Side-chain changes in a minibinder against a SocA-like Panacea domain

A binder to a protein surface must displace water from nonpolar groups while finding new partners for any polar or charged groups it buries. Here that problem is posed by the antitoxin SocA-like Panacea domain-containing protein, and the candidate is a helical minibinder of 76 residues. Every structure and binding outcome below is computed, and none is measured.

Target sequence, possibly one domain of the protein: MSVTALQAAKHACEASGWKLTNLQLQKILYIAQMVYAGKNEGKRLISGGDFEAWDYGPVLPSLYHRVSAFGSSPIKNVFHGVEEIDDTEVADFIAKAAKELSSVQPFRLVEYVHDKHSAWHKHYHPGVRGITIPHESVIEENKSRAKAQKAKTANAKA

Starting binder sequence: QEDETEFSLLSIRKKLTDEKETKKLIMKFYKRIKAEAQGLSEEEIKEAEEEEDENFDHKAAEKDLLEEFDKSMENQ

Backbone model:
């Protein structure tokens, strides 16, 4: 069952101890969406709008504007009145994604979502605003990464 | 709770944490942004990105990069 961007954001920030910045939050939620789609037959984790291809990766514009006042500083609770996530599996998935990725250096997250086979890379054009990343491309990114991961696992050292 | 790391694509490739690789990435981003500001070609930008600088101040560059990312998002 999908949730709103604000519900996902609130839960991710809570799970991370409120230390996420806007940049981190956007990348974490995108990565969570992309992984969720692969595990759930292409279903959306977050409903109500697509990510857009901005200069430094996928962004949910309405969420960006909700938290933009914090600039590059950690987000404080501006989600007062945002309904909690009822689906415990979805809530747990978001929490795990946030906890795991909150310790990743932000530029590693940017590099990850900029991969040449990513949905972002497929659609991004410098100087063009408002480029929607179709969810089908998010699904395609997951499939591409799964294929690449399988190849690397076959060649990886122990 | 003691959860398994089930998030996945092999729990984001074992949680991308190599600090040496991170420092190289920060330097690469910083040099690209500076080269772009100079109006250099993509070929020249790629050359600048690969340039090693043993005295590179990664903490100062990281701060500048975070500010540049924030500014860029404001213009979107």
């Amino acid at each position: 069952m999908s949730v709103t961007a604000l519900q996902a954001a609130k839960h991710a920030c809570e799970a991370s101890g409120w230390k996420l910045t806007n940049l981190q939050l956007q990348k974490i939620l995108y990565i969570a969406q992309m992984v969720y789609a692969g595990k759930n037959e292409g279903k959306r984790l977050i409903s109500g709008g697509d990510f857009e291809a901005w200069d430094y990766g996928p962004v949910l514009p309405s969420l960006y504007h909700r938290v933009s006042a914090f600039g590059s500083s950690p987000i404080k609770n501006v989600f007062h009145g945002v309904e909690e996530i009822d689906d415990t599996e979805v809530a747990d998935f978001i929490a795990k994604a946030a906890k795991e990725l909150s310790s990743v250096q932000p530029f590693r997250l940017v590099e990850y979502v900029h991969d040449k086979h990513s949905a972002w890379h497929k659609h991004y054009h410098p100087g063009v605003r408002g480029i929607t990343i179709p969810h089908e491309s998010v699904i395609e990114e997951n499939k591409s990464r799964a294929k690449a991961q399988k190849a690397k696992t076959a060649n990886a050292k122990a | 709770q003691e959860d398994e790391t089930e998030f996945s694509l092999l729990s984001i490739r074992k949680k991308l944490t190599d600090e040496k690789e991170t420092k190289k990435l920060i330097m690469k981003f910083y040099k690209r942004i500076k080269a772009e500001a100079q109006g250099l070609s993509e070929e020249e930008i790629k050359e600048a990105e690969e340039e090693e600088d043993e005295n590179f101040d990664h903490k100062a560059a990281e701060k500048d990069l975070l500010e540049e990312f924030d500014k860029s998002m404001e213009n979107q």

Each mutant is built from and compared with the parent sequence, meaning the best design up to that point. The starting binder cannot be placed on the target with confidence.

The binder bearing T17S is predicted to stick to the target about as well as the parent sequence. The change removes a methyl group from binder helix 1 while keeping the hydroxyl. Neither version has a reliable placement, so there are no contacts to compare, and T17 stays.

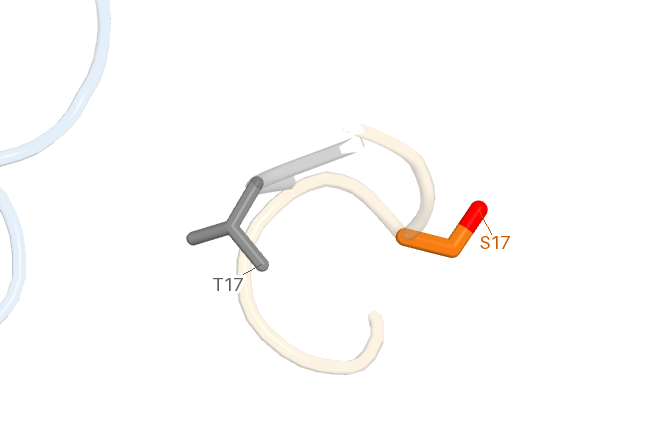
T17S with the old binder laid onto the new pose; close-ups show the old side chain in gray, the new one in orange and target residues in blue, though none is near enough to draw here. Only one of the repeated predictions is pictured each time, with dashes for its possible hydrogen bonds; the text counts only contacts that most of the models share.

Given T5S, the model expects greatly improved binding. The binder now adopts a defined position, in which the backbone of S5, in the loop before helix 1, hydrogen-bonds to target Q149 and T153. Because threonine has the same backbone groups, the benefit is probably indirect: unbranched serine may let the loop take a more suitable shape. T5S is carried forward.

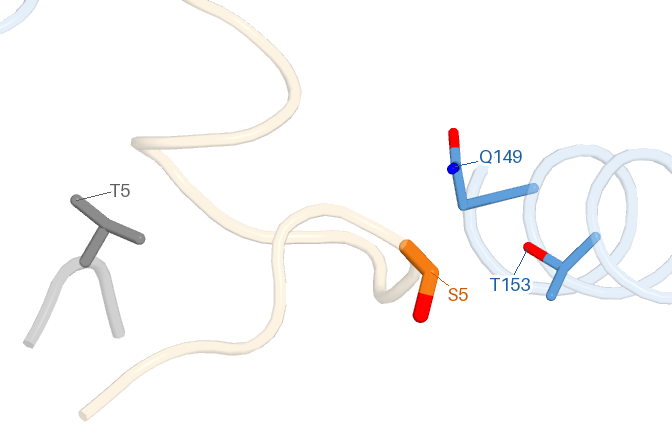
T5S with target Q149 and T153, the old binder laid onto the new pose.

In the modelled complex, the mutant with L16Y and S72F binds less favorably than the parent sequence. In binder helix 1, L16 lies against target V104, R108 and Y112; tyrosine loses the V104 contact and a backbone hydrogen bond to R108. In helix 4, F72 keeps serine's contact with target Y56 and also meets D55. A poorly fitting tyrosine or a nonpolar ring beside a carboxylate could be responsible, but the effects cannot be separated. Neither change is kept.

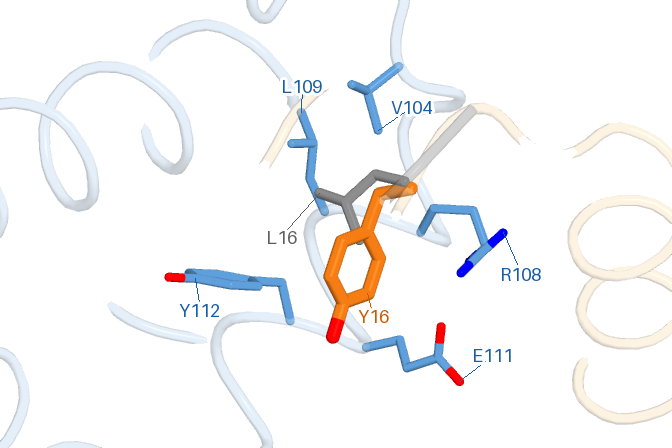
L16Y with target V104, R108, L109, E111 and Y112.

For E62L, the prediction is a probable large loss in affinity. E62, in binder helix 4, hydrogen-bonds to target Q105 and rests against F107, whereas the mutant has no dependable placement. Leucine cannot make that hydrogen bond, which may contribute, and the glutamate is retained.

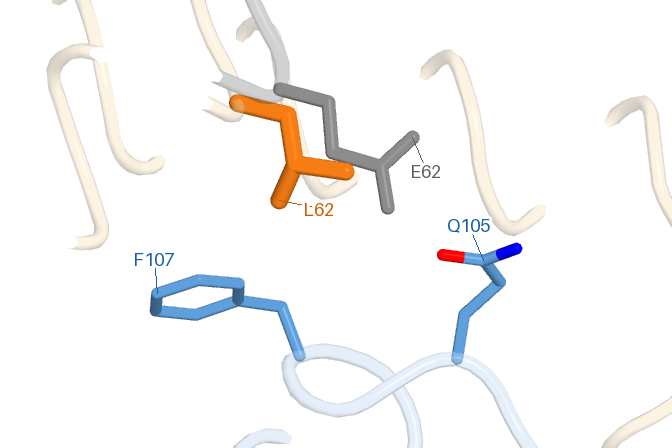
E62L with target Q105 and F107.

Once D70L and Q76H are in the sequence, computed affinity is much lower. In the parent sequence, D70 of helix 4 touches target G71, while the terminal Q76 lies against target W54 and D55 and hydrogen-bonds to both the side chain and backbone of D55. The mutant no longer docks convincingly. Histidine may fail to reproduce glutamine's bonding geometry, although the leucine could also be at fault. Both changes are discarded.

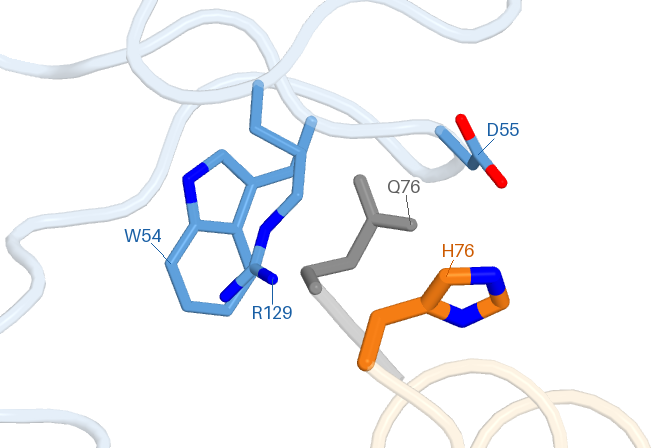
Q76H with target W54, D55 and R129.

N75T is expected to make the binder neither tighter nor looser than the parent sequence. At the end of binder helix 4, either side chain only grazes target R129, consistent with a peripheral position. A backbone hydrogen bond from binder M73 to target Y64 disappears without evident cost. N75 stays.

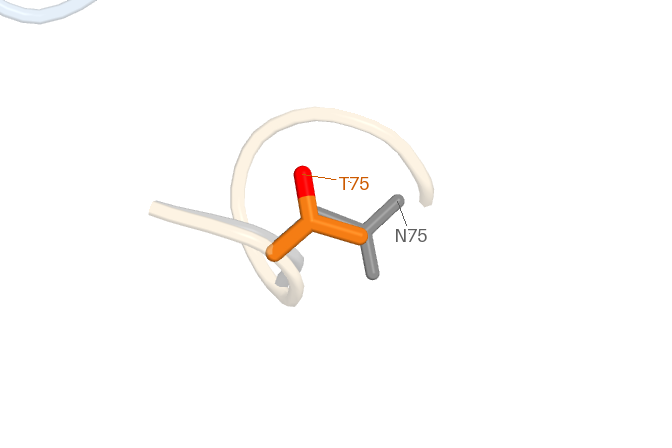
N75T, with no target residue close enough to draw.

The binder bearing M73Y is predicted to stick far worse than the parent sequence. M73, in binder helix 4, sits against target Y64 and hydrogen-bonds to it through the backbone; with tyrosine, the binder's position becomes uncertain. A rigid ring may not fit where flexible methionine does, and the change is dropped.

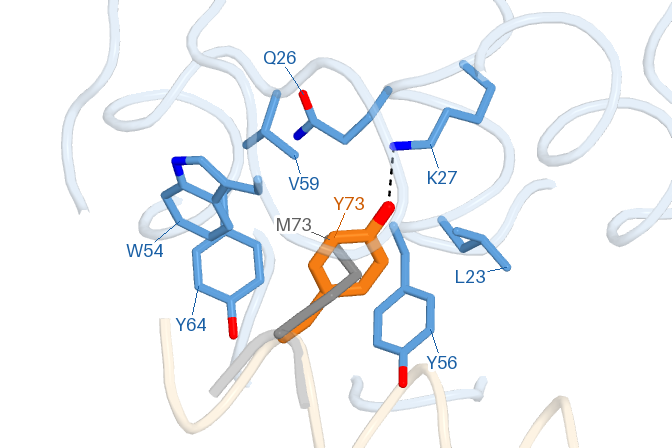
M73Y with target L23, Q26, K27, W54, Y56, V59 and Y64.

Given M73F, the model expects sharply diminished binding. Phenylalanine keeps the interactions with target Y64 and adds contact with H65. Far along the binder, however, E2 loses its salt bridges to target K39 and K96, and S5 loses its bond to target Q149. Since both aromatic replacements fare badly, ring shape or bulk is a likelier cause than the tyrosine hydroxyl. M73 is retained.

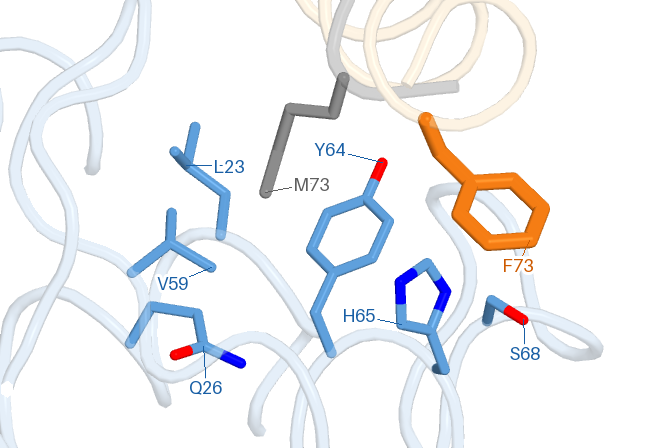
M73F with target L23, Q26, V59, Y64, H65 and S68.

In the modelled complex, the mutant with D18W and I33Y binds far less favorably than the parent sequence. D18, in the loop after binder helix 1, makes a backbone hydrogen bond to target R108, and I33 of helix 2 only brushes target Y56. With both larger rings present, no trustworthy arrangement emerges, so contacts cannot identify the damaging change. Neither is kept.

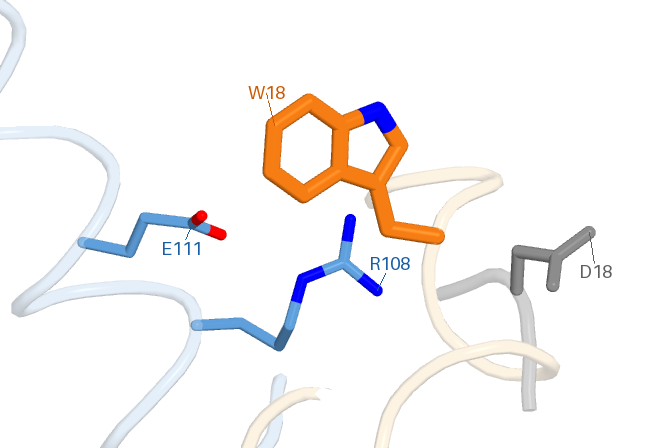
D18W with target R108 and E111, the mutant laid onto the earlier design's pose.

For K15L, the prediction suggests no real difference in affinity. In binder helix 1, leucine removes a positive charge near target R145, adds contact with Y112 and preserves the backbone bond to R108. Elsewhere, binder F7 gains contact with target N142, while binder E2 loses its salt bridge to target K39. These effects may offset one another, and K15 stays.

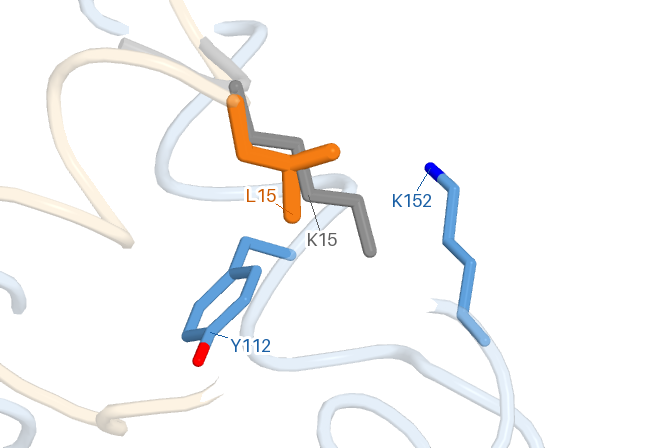
K15L with target Y112 and K152.

Once D70S and Q76E are in the sequence, computed affinity is lower. Binder S70 trades contact with target G71 for contact and a hydrogen bond with target S72. Binder E76 still meets target W54 and D55 and gains a backbone bond to R129, but the hydrogen bond to the D55 side chain gives way to neighboring negative charges. Repulsion is a plausible cause, although Q76E is not tested alone. Both changes are dropped.

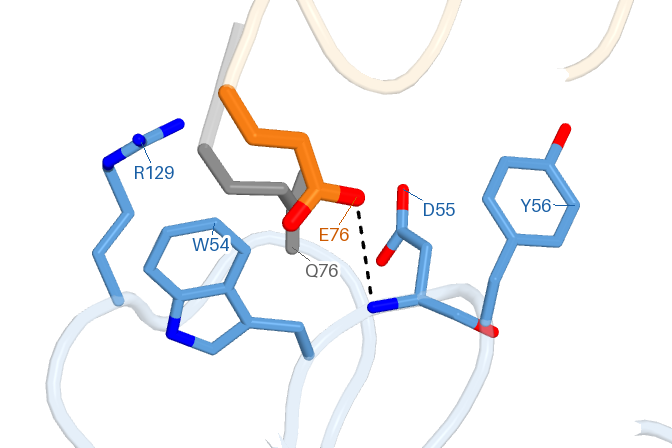
Q76E with target W54, D55, Y56 and R129.

I26L is expected to make the binder looser than the parent sequence. This residue in binder helix 2 moves from target Q105 to F107, and the binder shifts on the target. Binder F7 gains contacts with target I31, A32 and K39, but binder E2 loses its salt bridges and S5 its bond to target Q149. The altered branching seems to cost more at a distance than it gains locally, and the change is not adopted.

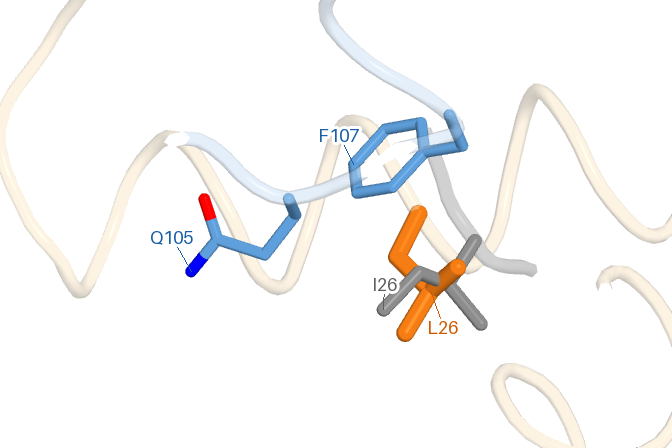
I26L with target Q105 and F107.

The binder bearing T22E is predicted to stick less well than the parent sequence. T22, in binder helix 2, contacts target Q105 and R108 and hydrogen-bonds to the latter. Glutamate touches R108 but forms neither that bond nor a salt bridge, and the binder shifts, losing its E2 salt bridge to target K96. The short hydroxyl side chain appears to suit this spot better than a longer one of complementary charge. T22 stays.

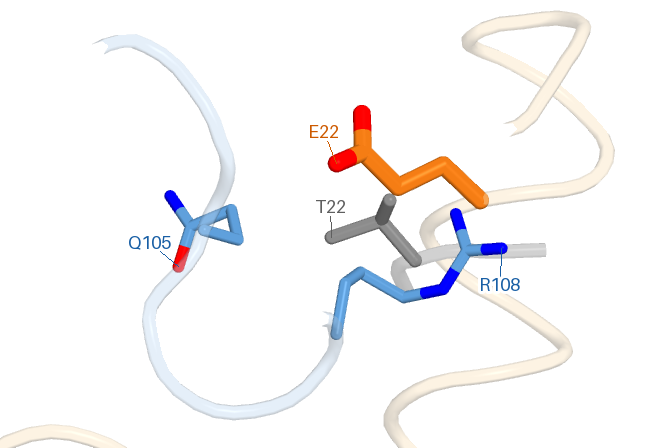
T22E with target Q105 and R108.

Given L9F and E74K, the model expects improved binding. In binder helix 1, L9 nestles among target V35, F93, K96 and A97; phenylalanine keeps these neighbors and also reaches I31, A32 and E100. In helix 4, position 74 makes the same backbone bond to target Y64 despite its reversed charge. Binder I12 also gains contact with target L101. Fuller occupation of a largely nonpolar pocket is an attractive explanation, but neither change is isolated. Both are carried forward.

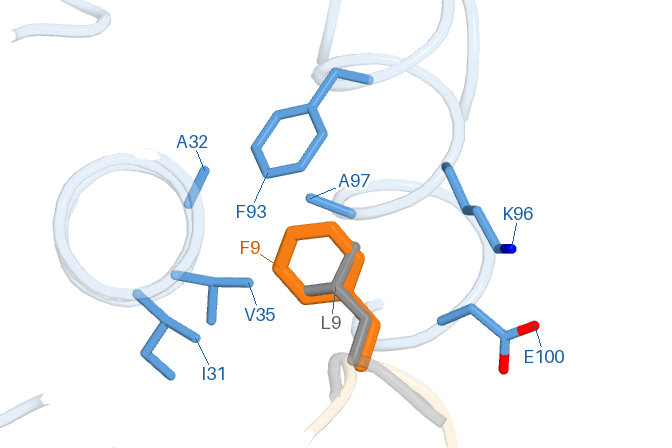
L9F with target I31, A32, V35, F93, K96, A97 and E100.

In the modelled complex, I26L, now alongside F9 and K74, gives more favorable binding than the parent sequence. Leucine again exchanges target Q105 for F107, this time without a notable shift of the binder. Binder T17, T22 and F29 gain contacts with target V104, F107 and E111, respectively, although others lapse, including the backbone bond from binder D18 to target R108. The intervening changes may steady the complex enough to accommodate leucine. I26L is carried forward.

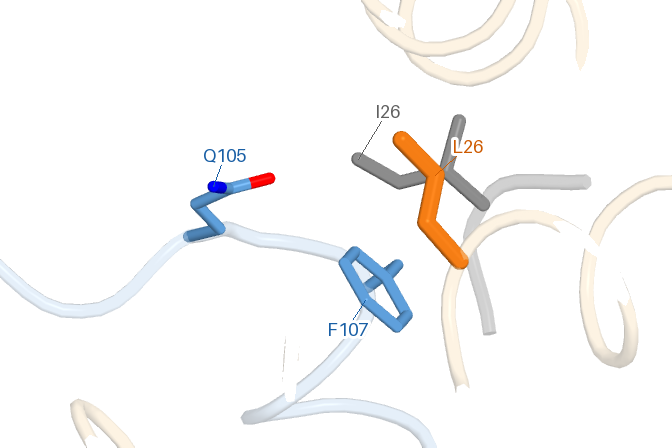
I26L with target Q105 and F107.

For E21Y with E62Q, the prediction is a probable loss in affinity. E21, in binder helix 2, only skims target R108, and tyrosine finds no stable partner. Binder position 62 is by now at the edge of contact with target Q105, whichever residue it holds. These marginal contacts do not explain the result, though removing negative charge near target R108 might matter. Neither change is kept.

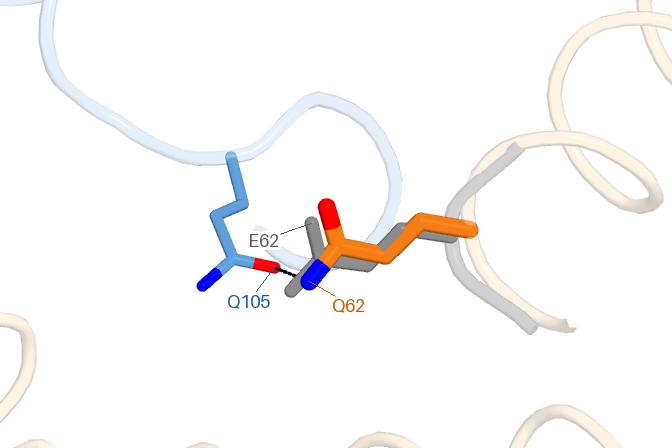
E62Q with target Q105.

The best design overall carries T5S, L9F, I26L and E74K. It has a confidently modelled interface and is predicted to bind far better than the starting binder.

Final binder sequence: QEDESEFSFLSIRKKLTDEKETKKLLMKFYKRIKAEAQGLSEEEIKEAEEEEDENFDHKAAEKDLLEEFDKSMKNQ

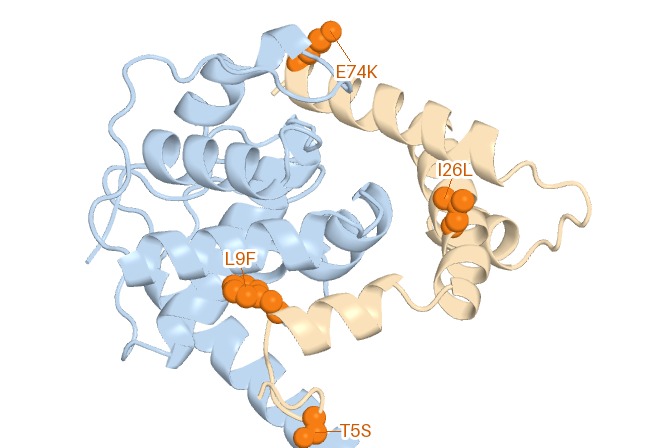
The whole final complex, with the target in pale blue, the binder in pale orange and side chains that differ from the start as orange spheres.

The predictions favor a binder that covers this target's nonpolar patches and places polar groups at their margins. Near the binder's amino terminus, they favor serine at position 5 beside target T153 and, tested only together with K74, phenylalanine at 9 in the pocket around target V35 and F93. Binder F7, I12 and L16 extend that surface, while E2 and R13 pair with target K96 and E100. Around target F107 and R108, the favored binder presents a small hydrogen-bonding T22 and nonpolar L25, L26 and F29, with L26 helping only once F9 and K74 are present. Toward its other end, it sets F69 against target Y56 and P106, flexible M73 against target L23, W54 and Y64, and neutral Q76 beside target D55. Several of these binder positions, including 7, 29 and 69, are never varied, so their roles rest on modelled contacts alone.

The predictions disfavor aromatic rings at binder position 73, glutamate at 22 and leucine at 62. More tentatively, because the changes come in pairs, they disfavor replacing D70 and Q76, removing the charges at 21 and 62, or introducing rings at 16, 18, 33 and 72. An added local contact is best judged together with its effect on the rest of the interface, and in the sequence that will carry it.